The target is a putative response regulator from Geobacteraceae: MQDAEILLVEDNSNCEELALRALRKAGYSNVAVARDGAEALGMLLGEAAEGRGHNEPDFVLLDMKLPKIDGVGVLQKIRSDERTKRLKVFALSSSEDPKDLEECRNLGVLAVLSKPLNPEVLRFWLSEEPVGTPRQ

The starting design is a helical minibinder of 67 residues: MSFDEARDRLLRRFEERIARRDGRRYSRRDRRLVAFLRIFRRYEGTPEGEGLRRNLLFMLITYEASR

Here is the predicted structure of the unmutated complex.
């Protein structure tokens, strides 16, 4: 059982459903969804989201190809704001271009994952610091 | 440099470092990369493994940049 809060940013409803299934299989059921970059930024940074400003997600799974504001744009805003610059972000991308991977690294992405998401891979990345495990 | 060339070069460097057997001094990052490689090998040759190639290259790039 994992209580981690995840923000999934995904514009495609079929990909969203597949991601939610993989996350559930990996043990993550506390998932909020944003369906474009503007919605994601509103949820993370918006003044209209003051009721949620105290409940920052533990992880963001960010599709790099989004309408309105794409994944790079979302990352740039996240990293430029003190409230969110340390958010743990995983990029969802099918790019094999080393320039794209380097851009993700420069923007502080923890890993680049491919769809469809694999529950074993999700467990590897998301359970790095399980609840109740002491850090010394 | 192509995707495959970059990955193979970085992976070889990592494996050579691990093979030198200063194992009593392996860092947390070393152990995590080894653990991911075990996952990667299980999926090698499958469609799932194709996607893991990108995850592996990114992990290797990040590992080398942090040294």
């Amino acid at each position: 059982m994992q209580d981690a809060e995840i923000l999934l940013v995904e514009d495609n409803s079929n990909c969203e459903e597949l991601a939610l299934r993989a996350l559930r299989k990996a043990g993550y059921s506390n998932v909020a969804v944003a369906r474009d970059g503007a919605e994601a930024l509103g949820m993370l940074l918006g003044e209209a989201a003051e009721g949620r400003g105290h409940n920052e997600p533990d992880f963001v799974l960010l599709d790099m190809k989004l309408p309105k504001i794409d994944g790079v744009g979302v990352l740039q805003k996240i990293r430029s704001d003190e409230r969110t610059k340390r958010l743990k972000v995983f990029a969802l991308s099918s790019s094999e271009d080393p320039k794209d991977l380097e851009e993700c690294r420069n923007l502080g992405v923890l890993a680049v994952l491919s769809k469809p998401l694999n529950p074993e891979v999700l467990r590897f990345w998301l359970s790095e610091e399980p609840v109740g495990t002491p850090r010394q | 440099m192509s995707f495959d060339e970059a990955r193979d070069r970085l992976l070889r460097r990592f494996e050579e470092r691990i093979a030198r057997r200063d194992g009593r001094r392996y860092s947390r990052r070393d152990r995590r990369l080894v653990a991911f490689l075990r996952i990667f090998r299980r999926y090698e040759g499958t469609p799932e493994g194709e996607g893991l190639r990108r995850n592996l290259l990114f992990m290797l790039i990040t590992y080398e940049a942090s040294r």

The site combines hydrophobic surfaces with acidic edges. Binder helix 2 lies across target Phe124 and pairs arginines with Glu120 and Glu128. Helix 3 meets the target loop around Glu96, the helix bearing Leu101 and Arg105, the strand at Ala111 and Val112, and Trp125. Helix 1 reaches target Glu96 through its Phe3. All structures and binding changes here are computed, and however reasonable they look, none has been measured. Each variant is compared with the reference, the best design so far, which is initially the starting design.

With Y43Q, computed binding goes down. Binder Tyr43, in helix 2, hydrogen-bonds to target Asn118 and Glu120, and glutamine keeps those bonds while new contacts appear elsewhere. The contacts therefore do not explain the drop, though a flexible side chain may pay more than a rigid ring to hold the same geometry.

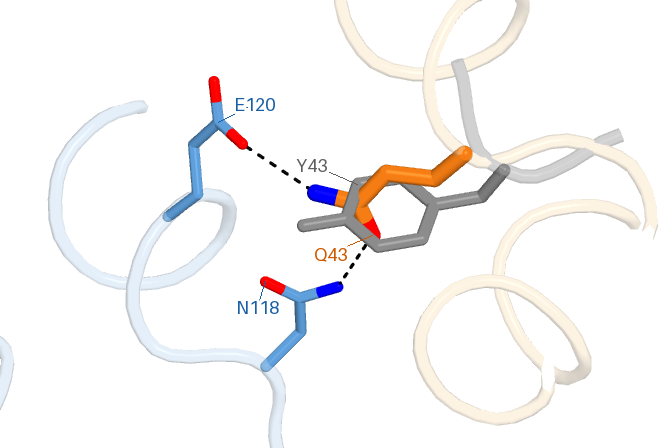
Y43Q beside target Asn118 and Glu120, with the old side chain in gray, the new one in orange and target residues in blue. Throughout, dashed lines are the polar contacts of just the one model drawn; the description keeps to bonds found in a majority of the models.

R42K+Y43S sends computed binding sharply down. In the reference, binder Arg42 forms a salt bridge with target Glu120, next to the hydrogen bonds of binder Tyr43. The variant cannot be placed reliably on the target. Lysine offers fewer hydrogen-bond donors and serine much less reach, so the grip on this polar edge may loosen, but the two effects cannot be separated.

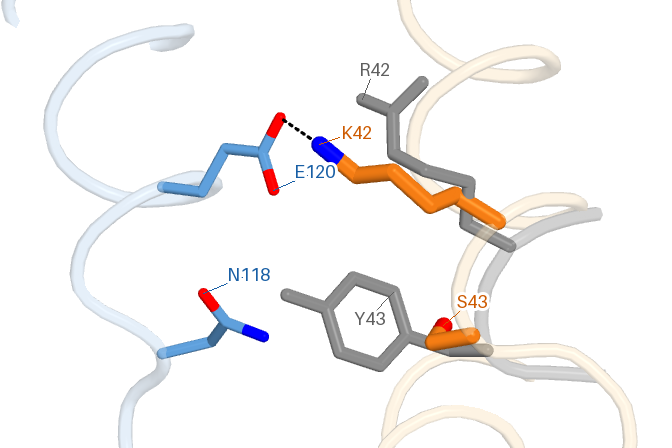
R42K+Y43S with target Asn118 and Glu120.

F58Y leaves computed binding about level. Binder Phe58, in helix 3, sits in a pocket formed by target Leu101, Cys104, Arg105, Val109, Ala111 and Val112. Tyrosine preserves that packing and adds hydrogen bonds to the backbone of Cys104, Arg105 and Val109. These may only repay the cost of taking a hydroxyl out of water. The reference keeps phenylalanine.

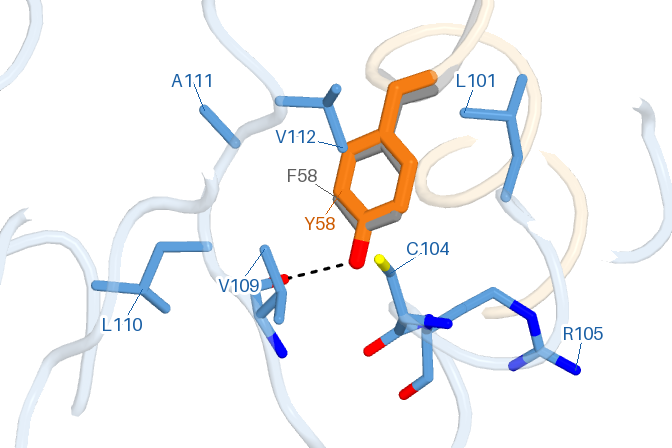
F58Y among target Leu101, Cys104, Arg105, Val109 and Val112.

Computed binding goes down with I39Y+R54N. Binder Ile39 rests against target Glu120 and Phe124, whereas tyrosine only grazes Asn118, and the polar bonds of neighbouring binder Arg42 and Tyr43 disappear. At binder position 54, asparagine trades a salt bridge to target Glu96 and a hydrogen bond to Ser114 for bonds to the backbone of Ser93 and Ser95. A bulky ring disturbing helix 2, the lost charge, or both could be responsible.

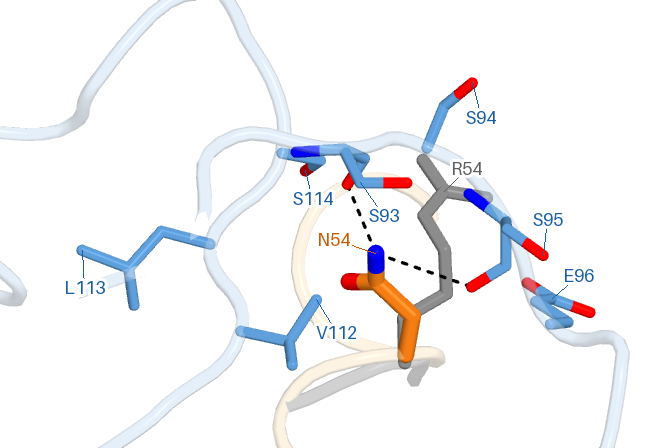
R54N beside target Ser93, Ser95, Glu96 and Ser114.

I39T takes computed binding far down. The isoleucine contacts with target Glu120 and Phe124 give way to a complex too uncertain to interpret. Threonine is also branched near the backbone but is smaller and polar, which suggests that this position needs a well-fitted hydrocarbon surface against the target ring.

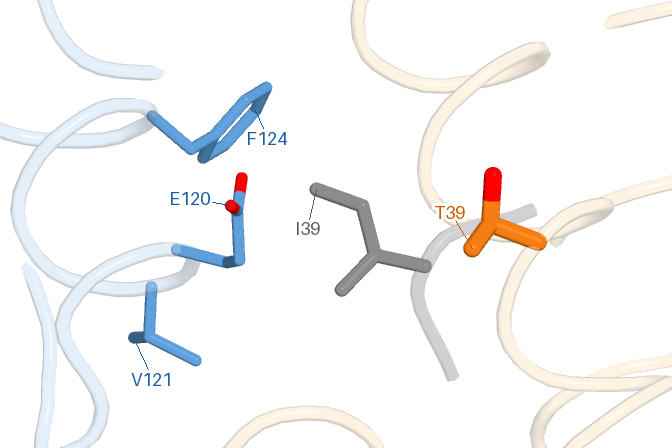
I39T with target Glu120, Val121 and Phe124.

For A35V+F58L, computed binding falls steeply. Valine turns the marginal contact of binder Ala35 with target Phe124 into proper packing, but leucine at 58 retains only target Arg105 from the pocket. The binder also loses its Arg54 salt bridge to target Glu96 and hydrogen bonds to target Ser114 and Trp125. An underfilled pocket is a plausible cause, although the valine may contribute.

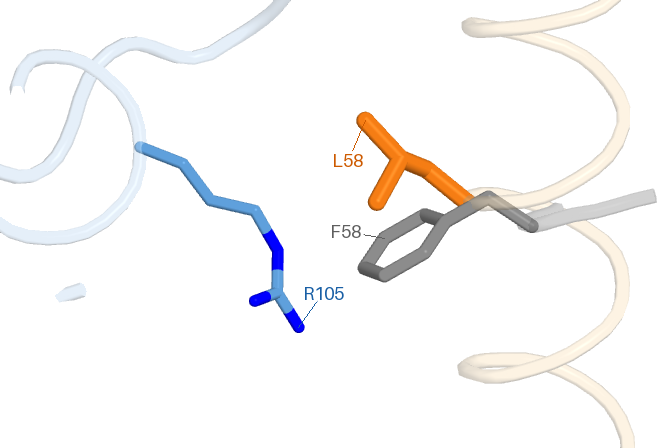
F58L near target Arg105, with the old binder laid onto the new pose.

With N55T, computed binding goes up. Binder Asn55, in helix 3, lies against target Trp125 and hydrogen-bonds to it. Threonine stays against the ring but bonds instead to the backbone of target Val112, while binder Arg54 gains a bond to the backbone of target Ser94. Threonine may suit this spot because it offers a hydroxyl to the strand and a methyl group to hydrophobic surroundings. This variant becomes the reference.

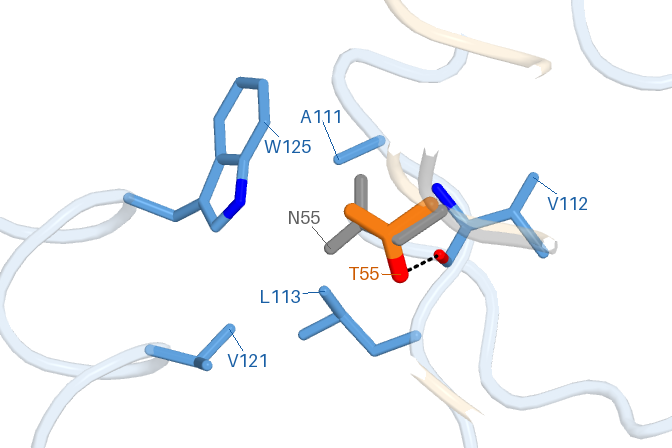
N55T with target Val112, Leu113, Val121 and Trp125.

A35L+Y43F brings computed binding down a long way. Leucine at binder position 35 only brushes target Phe124, as alanine does, so its bulk adds no firm contact. Phenylalanine at 43 lacks the hydroxyl that bonds to target Glu120 and sits loosely by that residue and Asn118. The lost bond could well matter, but neither substitution is tested alone.

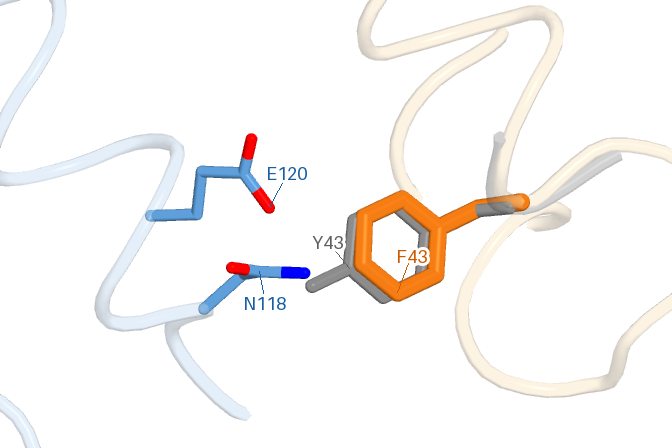
Y43F beside target Asn118 and Glu120.

Computed binding holds roughly steady with R32K. In the reference, binder Arg32 leans on target Phe124. Lysine does too, while also reaching Trp125 and forming a salt bridge with Glu128. The extra contacts bring no evident benefit, perhaps because water competes for a salt bridge at the rim. The substitution is not kept.

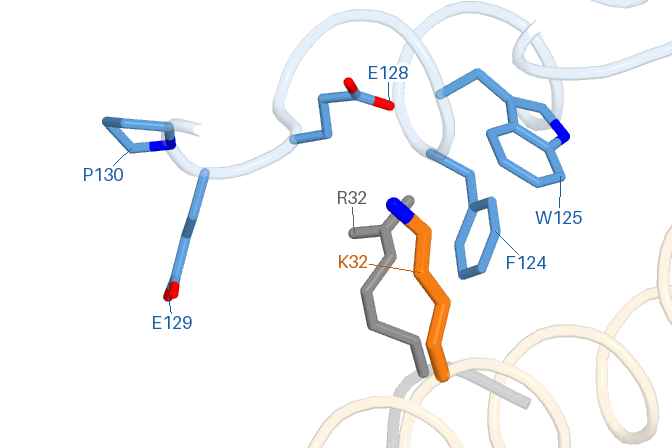
R32K with target Phe124, Trp125 and Glu128.

F3L+R54E drives computed binding sharply down. Leucine preserves the contact of binder Phe3 with target Glu96. Glutamate at binder position 54 still lies against the target loop, but loses the salt bridge to Glu96 and the hydrogen bonds to Ser114 and the Ser94 backbone. It also puts a negative charge beside Glu96, making the charge reversal the likelier cause, though it is not isolated.

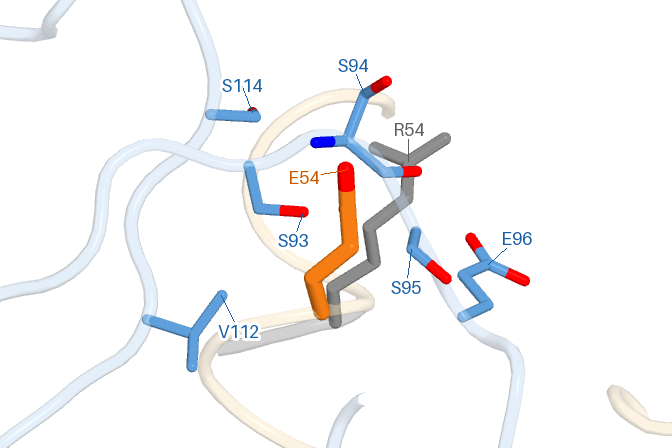
R54E beside target Ser94, Glu96 and Ser114.

Under F3R+F58I, computed binding goes far down. Binder Phe3 meets target Glu96 in the reference and binder Phe58 fills the pocket, but the variant has no dependable bound arrangement to compare. Arginine could in principle complement Glu96, while isoleucine cannot reproduce a broad, flat ring. Chemistry thus points toward position 58 without clearing position 3.

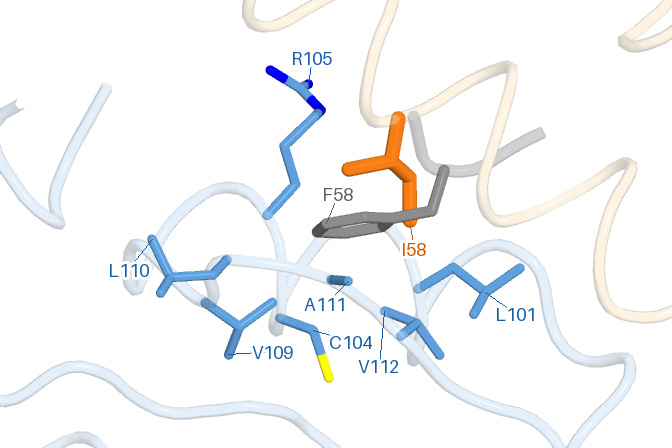
F58I with target Leu101, Cys104, Arg105, Val109 and Val112.

A6M+I61M moves computed binding up. Binder Ala6, in helix 1, has no consistent partner, and binder Ile61, in helix 3, only skims target Arg105. Now Met6 reaches target Pro98, and Met61 lies along target Leu101 and Glu102. The long, adaptable side chains appear to extend the buried surface along this target helix, though their individual shares are unknown. Both join N55T in the reference.

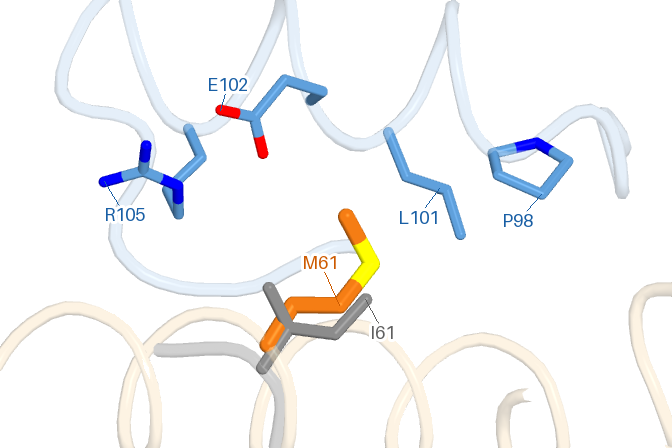
I61M with target Pro98, Leu101, Glu102 and Arg105.

F3V+R29A makes little difference to computed binding. Valine at binder position 3 keeps the contact with target Glu96 and adds Pro98, while position 29 has no lasting partner as either arginine or alanine. An aromatic ring seems dispensable at position 3 in this background. Neither substitution is carried forward.

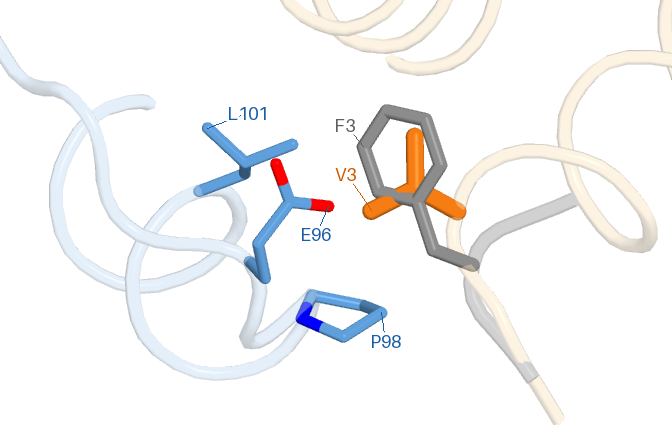
F3V beside target Glu96, Pro98 and Leu101.

After T62V, computed binding is essentially unchanged. Binder Thr62 makes only glancing contact with target Arg105, and replacing its hydroxyl with a methyl group lets it settle against that residue. The added packing may be too peripheral to matter, and threonine stays.

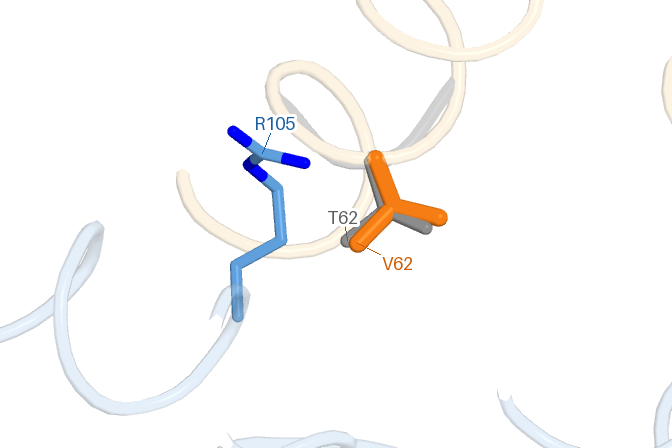
T62V next to target Arg105.

Computed binding stays about the same with D30E. Neither acid at this helix 2 position engages the target, and the charge is conserved. Elsewhere, target Phe124 gains contact with binder Ala35 and loses it with binder Met59, to no apparent net effect. The reference stands.

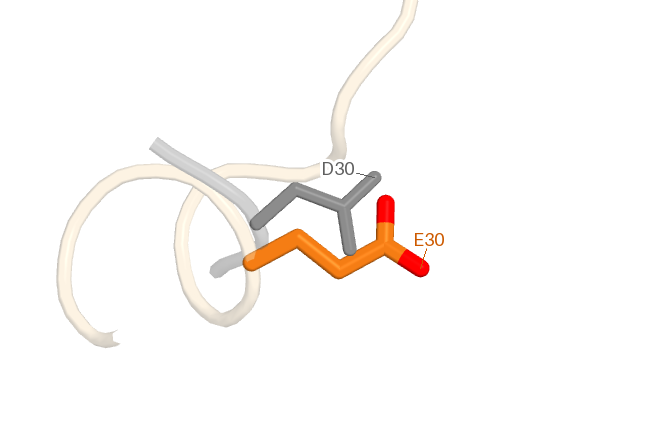
D30E, with no target residue close enough to be drawn.

F58V+M59L pulls computed binding steeply down. Valine at binder position 58 keeps only target Leu101 and Val112 from the pocket. Binder Met59 spans target Phe124 and Trp125, whereas leucine reaches only Trp125. Along the same helix, Leu57 and Met61 lose target Leu101, and Ala65 loses target Arg105. Together the shorter side chains seem to leave helix 3 poorly seated.

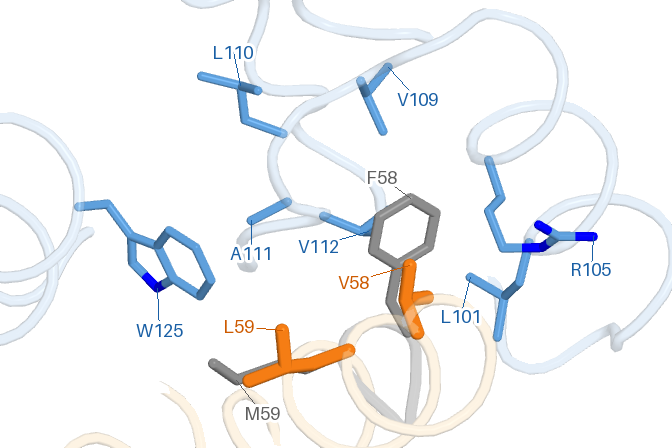
F58V+M59L with target Leu101, Arg105, Val112 and Trp125.

E16R has no appreciable effect on computed binding. This helix 1 position makes no persistent contact with the target before or after, which probably explains why even a charge reversal is tolerated. The reference retains glutamate.

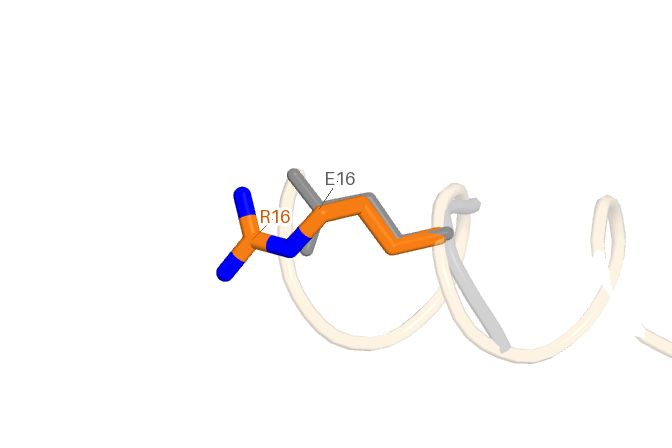
E16R, with no target residue near enough to appear.

With F36V, computed binding goes down heavily. Binder Phe36, in helix 2, rests against target Phe124, and with valine there the binder has no trustworthy position on the target. Since valine is hydrophobic too, the size or shape of the ring is probably what counts.

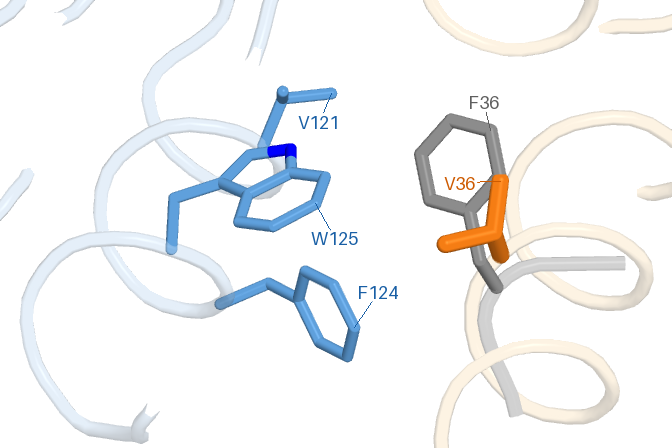
F36V with target Val121, Phe124 and Trp125.

The best design overall is A6M+N55T+I61M, with a confidently modelled interface and computed binding far above that of the start: MSFDEMRDRLLRRFEERIARRDGRRYSRRDRRLVAFLRIFRRYEGTPEGEGLRRTLLFMLMTYEASR

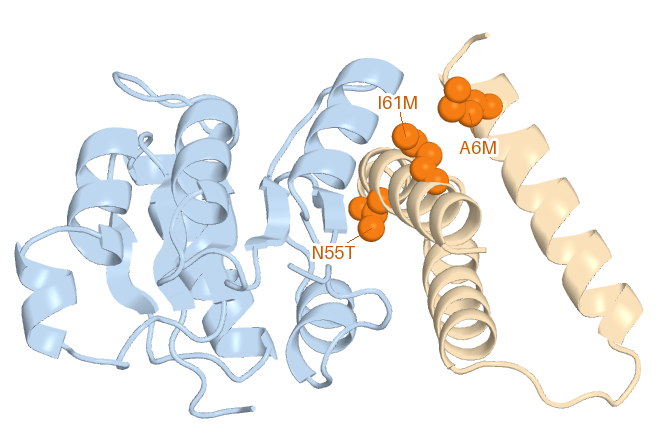
The whole final complex, with the target in pale blue, the binder in pale orange and side chains that differ from the start as orange spheres.

For this target, the predictions favor a binder with an aromatic ring at position 58, either phenylalanine or tyrosine, to fill the pocket between target Leu101 and Val112. They also favor binder Phe36 and Ile39 against target Phe124, and Thr55 between the target's Val112 backbone and Trp125. Methionines at binder positions 6 and 61, supported as a pair, extend coverage over target Pro98, Leu101 and Glu102. At the acidic edges, binder Tyr43 is preferred beside target Glu120. Evidence from combined substitutions also supports keeping binder Arg42 opposite Glu120, Arg54 opposite Glu96, and Met59 over the target's aromatic rings.

Binder positions 3, 16, 29, 30, 32 and 62 appear to allow some variation. The predictions argue against smaller aliphatic residues at 36 or 58, a polar or oversized residue at 39, and an acid at 54. They also suggest that an added hydrogen bond or salt bridge does not by itself raise computed binding.